# A nanobody against a YlxR family protein

The target is a YlxR family protein from a Thermoleophilaceae bacterium, possibly a single domain of it.

Target sequence: MGLGGGPDAIATPTRLCLGCRRPLPKSELLRLVAGDGEIAVDPAARRPGRGAYLCRRPECLGEAVRRRAFARALRAPVNIPEKTLDWIGQWQRSAYTR

Starting nanobody: QVQLVESGGGSVQAGGSLRLSCAASGYTSGIFTMAWFRQAPGKGDERVAVIYTSSGDTNYADSVKGRFTISQDNAKNTVYLQMNSLKPEDTALYYCASNVRIAPYLLQYNWGQGTQVTVSS

Structure prediction before any mutation:
Amino acid sequence: MGLGGGPDAIATPTRLCLGCRRPLPKSELLRLVAGDGEIAVDPAARRPGRGAYLCRRPECLGEAVRRRAFARALRAPVNIPEKTLDWIGQWQRSAYTR
Amino acid sequence: QVQLVESGGGSVQAGGSLRLSCAASGYTSGIFTMAWFRQAPGKGDERVAVIYTSSGDTNYADSVKGRFTISQDNAKNTVYLQMNSLKPEDTALYYCASNVRIAPYLLQYNWGQGTQVTVSS
């Protein structure tokens, strides 16, 4: 009875990274939301509202800002608080060993 | 590129103190954060302290709050980690790391080779 590959083989949901525009599984992406006019992280993907997604490539935050992707996706300013920027960098760094 | 050199590690008895230093050189004008990480045997990395170099704001891991203090000397591009009331659980390779802002929202991460801290009971 080796026919267990049906519904369990359904591809996981994907989202585009706002930086590089590659589709990736949601589990490989960081969800960002707008909060009080600023970008906030939502790593558990539990906050209500529109989400934008970034992959772990360090360049993708700047690419998304350069292309105004956050403004369109979240209606948020390009202001990213320094602690949010630090958090994103740490999350992206965790994909590398020292 | 930023280069980071740590010093000040060593062996100390529990309850003692050590002060680590991290000297940054190269493209230091873009440094956004300086941080101390530690890696204990068989464990993943833990960021124990961070300083946001422009604002001077700091943050600490819960495991070290009240015992460790990060500070900076902007004239020398050096940060320090004052470690007080040391415990055997603090034994680890401690290394300095920086996030360098090479464009407004583009960070480059750099780290040093580390300095060993050993706390004996």

The site is mostly helical. The target presents a hydrophobic patch of L61, V65, I80 and L85, along with a polar stretch of E82, K83, D86, Q90 and R93. Nanobody residues are numbered sequentially, without an antibody scheme. All structures and binding outcomes here come from computation, not experiment.

At the start, the nanobody sets F32 of CDR1 and Y52 of CDR2 against target E82 and D86. In CDR3, Y105 covers the hydrophobic patch and Y109 meets target Q90 and R93. Framework R47 and D45 form salt bridges with target D86 and R93, respectively. Each variant is made from the running best and compared with it, beginning with this design.

## Around target E82, L85 and D86

Swapping Y to E at position 52 and L to I at position 107 is predicted to be strongly deleterious. Nanobody Y52 lies against target E82, K83 and D86, hydrogen bonding to D86, while L107 rests on target L85. The variant cannot be placed reliably. A carboxylate beside two target acids is a plausible cause, though the swaps are not separated here.

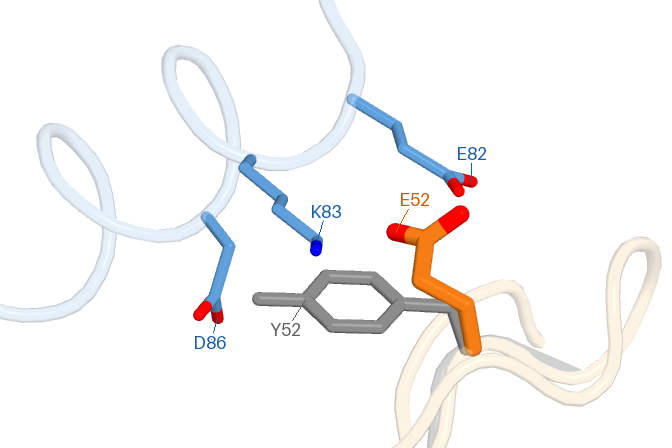
Y to E at position 52, laid onto the earlier pose, with the old side chain gray, the new one orange and target E82, K83 and D86 blue. Here and below, any dashes link polar atoms that lie close in one sampled model; the description keeps to bonds found in a majority of the models.

With F to W at position 32 and L to M at position 107, the modelled interaction gets weaker. Both original residues touch target L85, and F32 also meets target E82 and D86. The new contacts are uncertain. The indole may be too bulky, or the flexible methionine may pack less well.

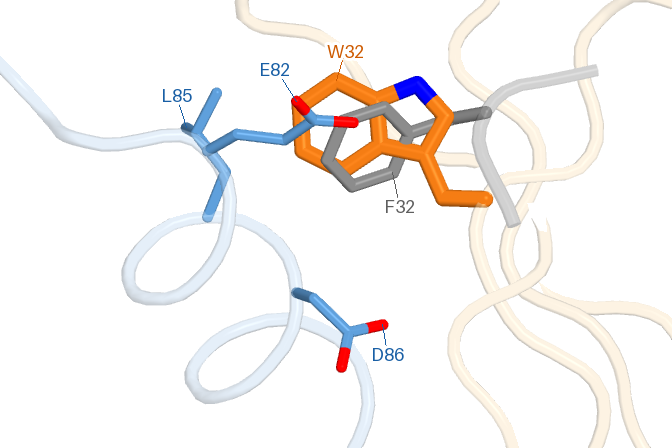
F to W at position 32, beside target E82, L85 and D86.

The variant with Y to N at position 52 and R to L at position 101 is expected to be a much weaker binder. It has no dependable pose. Asparagine probably cannot match the ring's packing across target E82, K83 and D86, while nanobody R101 only grazes target L85, but this pair alone cannot assign blame.

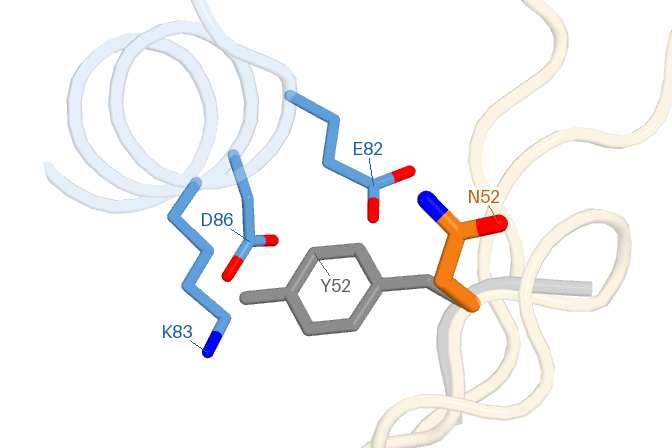
Y to N at position 52, laid onto the earlier pose near target E82, K83 and D86.

Swapping L to G at both positions 106 and 107 is predicted to impair binding. In CDR3, L106 brushes target P58 and E59, and L107 contacts target L85. The variant's placement is unclear, but two glycines remove hydrophobic surface and may loosen the loop that presents nanobody Y105.

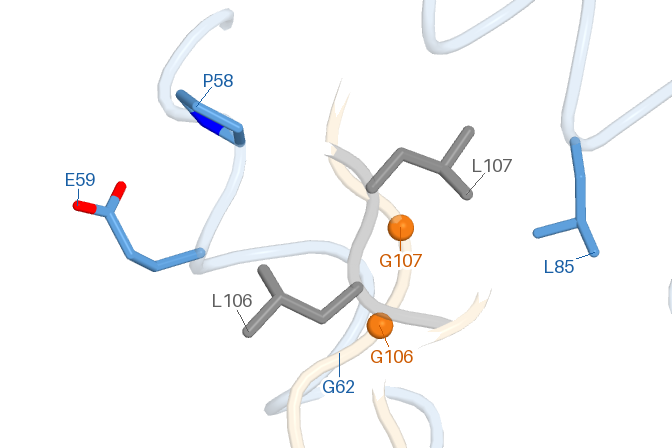
L to G at positions 106 and 107, with target P58, E59, G62 and L85.

F to H at position 32, made alone, is predicted to be deleterious. The phenyl ring sits against target E82, L85 and D86, and histidine's contacts cannot be assigned. A smaller, more polar ring is probably a poorer partner for the leucine. The starting design remains the running best.

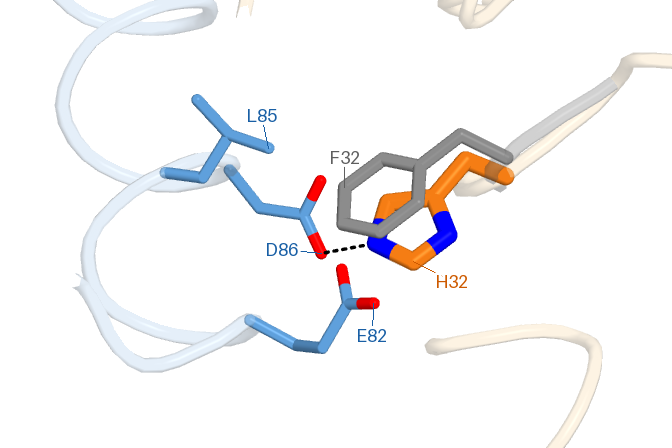
F to H at position 32, with target E82, L85 and D86.

R to L at position 101, made alone, is predicted to improve binding. Either side chain only skims target L85, so direct contact explains little. Elsewhere, nanobody Y105 gains packing against L85, while framework F37 loses touch with target R93. Leucine may help CDR3 settle onto the hydrophobic patch. The swap is carried forward, and it suggests that asparagine at position 52 is the liability in the earlier pair.

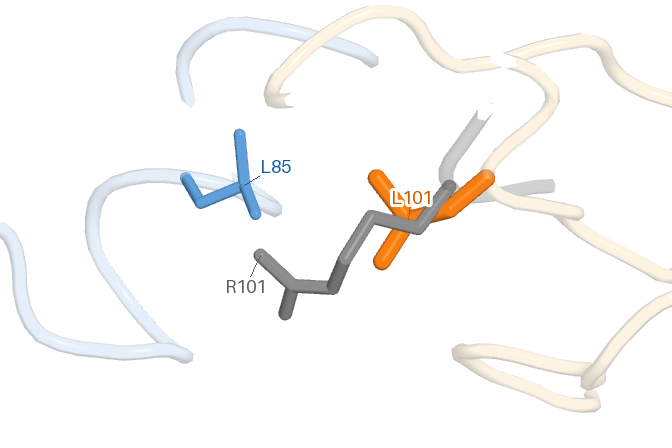
R to L at position 101, next to target L85.

With Y to F at position 52, the modelled interaction gets stronger. The ring still lies across target E82, K83 and D86, although the hydrogen bond to D86 is gone, and nanobody F37 regains target R93. The ring thus seems to be the useful part, and the hydroxyl may not repay the cost of shedding its water. F52 joins L101 in the running best.

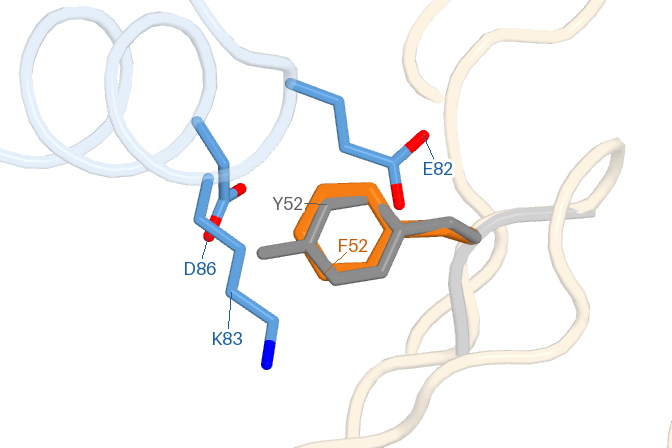
Y to F at position 52, with target E82, K83 and D86.

## The hydrophobic patch and the polar stretch

Combining F to M at position 52 with Y to L at position 105 is predicted to impair binding severely. Nanobody Y105 spans target L61, V65, I80 and L85, while F52 covers target E82, K83 and D86. No reliable pose emerges. Both replacements are hydrophobic, which suggests that ring shape or size matters at one position or both.

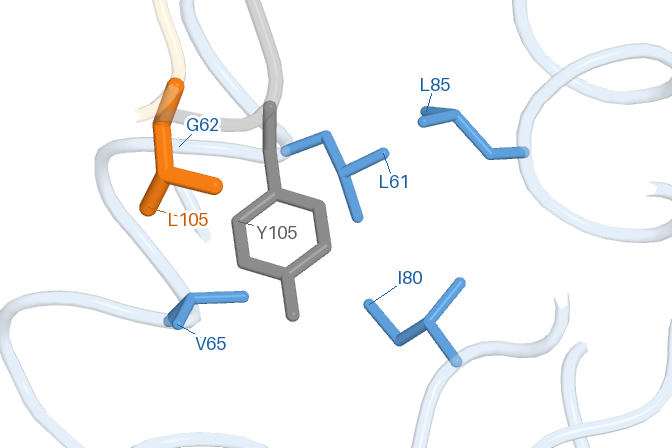
Y to L at position 105, laid onto the earlier pose with target L61, G62, V65, I80 and L85.

A variant carrying L to Y at position 106 and Y to K at position 109 is expected to be a far weaker binder. In the running best, L106 packs against target P58 and E59, while Y109 hydrogen bonds to target Q90 and leans on R93. The new geometry is uncertain. Lysine could repel that arginine, and tyrosine at 106 could crowd the loop.

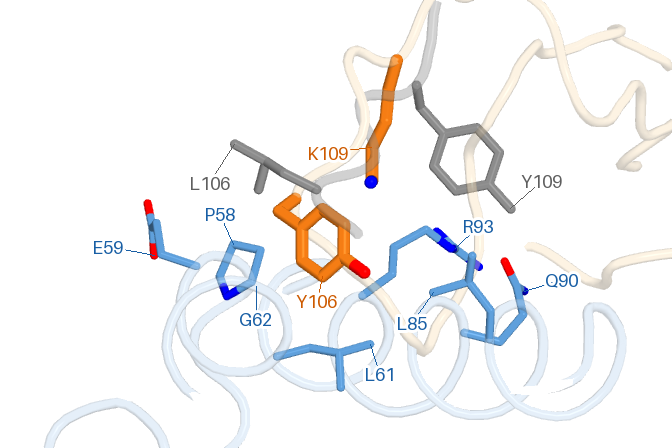
L to Y at position 106 and Y to K at position 109, laid onto the earlier pose, with target residues including P58, E59, Q90 and R93.

Swapping L to I at position 101 and Y to L at position 109 makes the modelled interaction much weaker. Nanobody L101 has only marginal contact with target L85, whereas Y109 engages target Q90 and R93. The variant's contacts are unresolved, but leucine offers neither a hydroxyl nor a flat face. Isoleucine's branching near the backbone might also disturb CDR3.

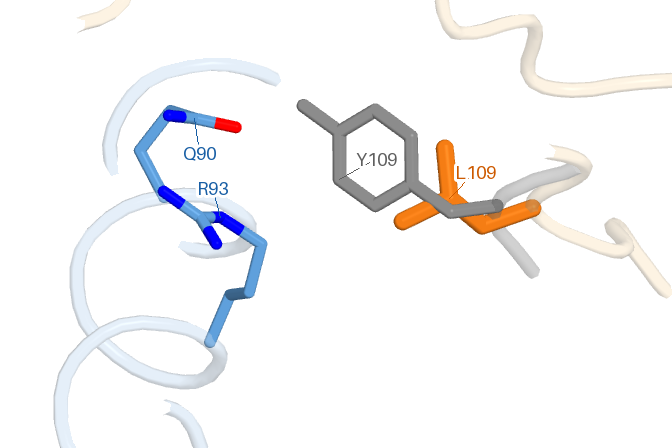
Y to L at position 109, laid onto the earlier pose by target Q90 and R93.

On its own, F to E at position 52 is predicted to be highly deleterious. The ring covering target E82, K83 and D86 is lost, and the complex no longer models convincingly. Glutamate might pair with the lysine, but lost packing and repulsion from the two acids probably outweigh that.

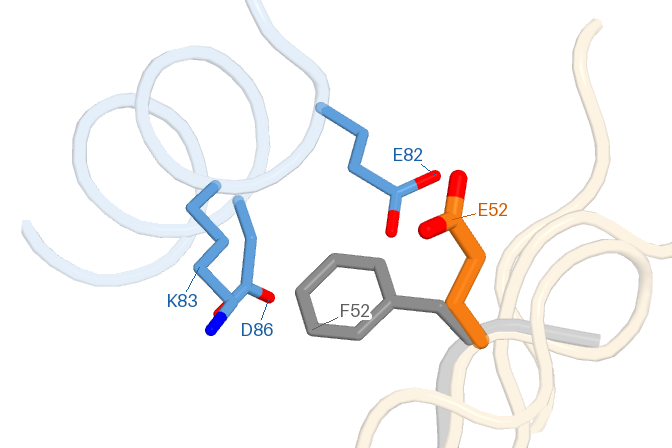
F to E at position 52, laid onto the earlier pose with target E82, K83 and D86.

Together, L to F at position 101 and Y to R at position 109 are predicted to impair binding greatly. There is no trustworthy pose to inspect. Arginine would bring positive charge to where tyrosine meets target Q90 and R93, and phenylalanine adds bulk near target L85. Either could contribute.

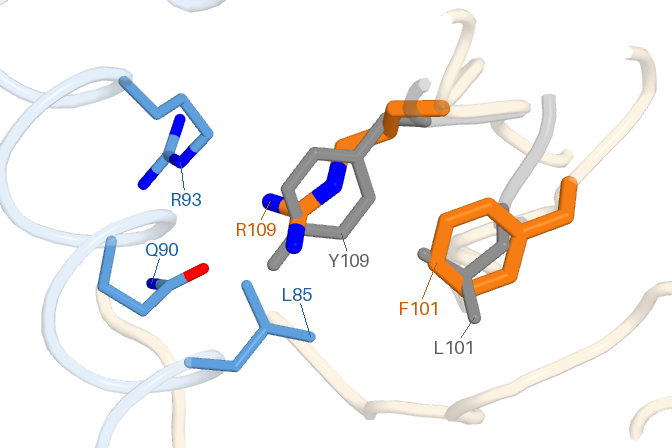
L to F at position 101 and Y to R at position 109, laid onto the earlier pose with target L85, Q90 and R93.

The single swap of Y to T at position 109 is expected to give a much weaker binder. Its contacts cannot be read with confidence, but threonine, despite its hydroxyl, is probably too short to reach target Q90 or cover R93. Loss of this tyrosine could therefore also account for the paired variants that replace it.

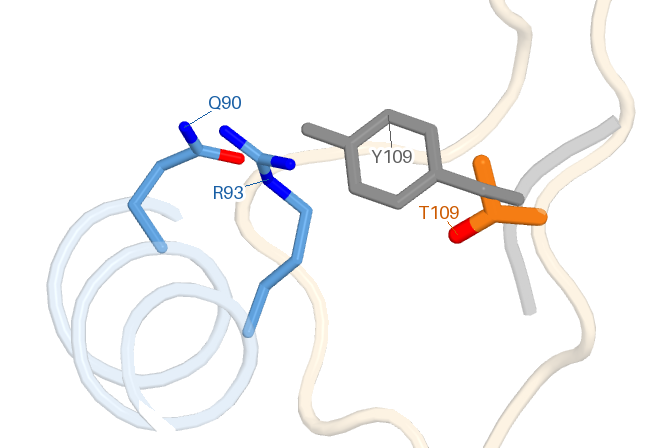
Y to T at position 109, laid onto the earlier pose near target Q90 and R93.

## Small side chains near target E82 and D86

S to K at position 55 together with N to S at position 99 is predicted to be beneficial. Nanobody S55 hydrogen bonds to target E82, whereas K55 makes no lasting contact, and neither residue at 99 holds on to the target. The salt bridge from framework D45 to target R93 also disappears, so the contacts do not explain the gain. Lysine may favor the nearby acids at a distance, or serine may help the CDR3 conformation. Both swaps enter the running best, with neither isolated.

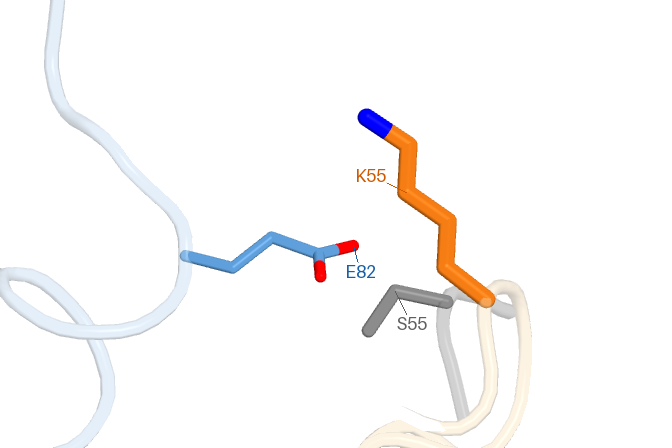
S to K at position 55, near target E82.

With T to H at position 33, the modelled interaction gets far weaker. Nanobody T33 makes only glancing contact with target D86, and the variant cannot be positioned with confidence. The larger imidazole may crowd the interface or displace neighboring nanobody F32.

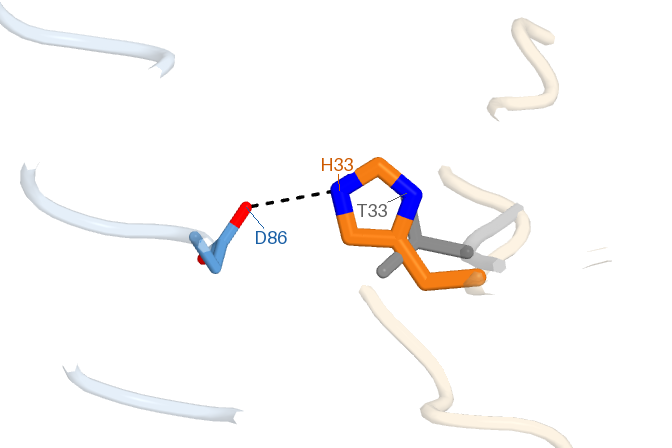
T to H at position 33, with target D86.

S to H at position 54 is predicted to be neutral. Nanobody S54 hydrogen bonds to target E82, while histidine finds no steady partner, so that bond appears dispensable. The running best keeps its serine.

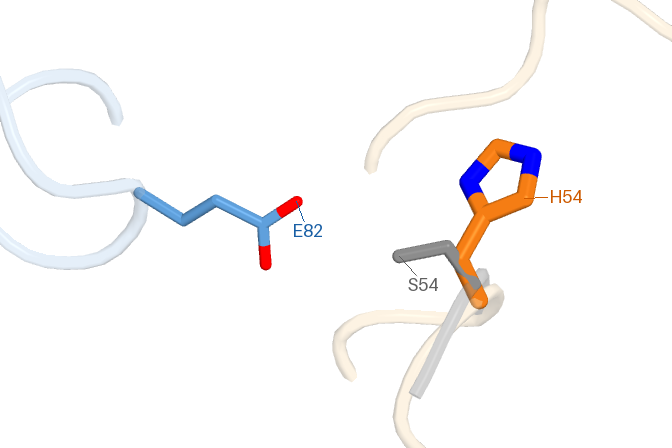
S to H at position 54, with target E82.

## The whole interface

The best design overall carries Y to F at position 52, S to K at position 55, N to S at position 99 and R to L at position 101. It is expected to be a much stronger binder than the start, and its interface is modelled with confidence.

Final nanobody: QVQLVESGGGSVQAGGSLRLSCAASGYTSGIFTMAWFRQAPGKGDERVAVIFTSKGDTNYADSVKGRFTISQDNAKNTVYLQMNSLKPEDTALYYCASSVLIAPYLLQYNWGQGTQVTVSS

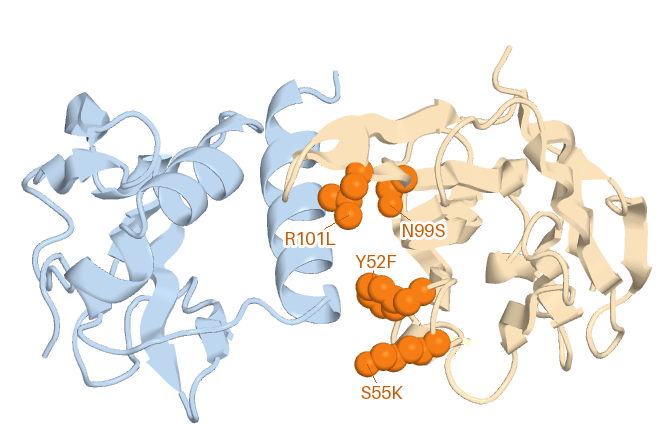
The final complex, with the target pale blue, the nanobody pale orange and side chains that differ from the start as orange spheres.

The predictions favor a binder that lays aromatic rings on this target, even over its charged residues. Nanobody F32 and F52 cover the surface around target E82 and D86, with phenylalanine preferred to tyrosine at 52. Nanobody Y109 lies against target R93 and, in the final model, hydrogen bonds to the backbone of target G89. Nanobody Y105 covers the hydrophobic patch, with L106 and L107 packing nearby, although these three are tested only in paired swaps. In the unvaried framework, R47 pairs with target D86, and F37 and W111 contact target R93.

At the nanobody's periphery, the predictions prefer leucine to arginine at 101, favor K55 and S99 as a pair, and tolerate histidine at 54. They argue against acidic or small polar side chains at 52, histidine at 32 or 33, paired glycines at 106 and 107, and giving up the tyrosine at 109.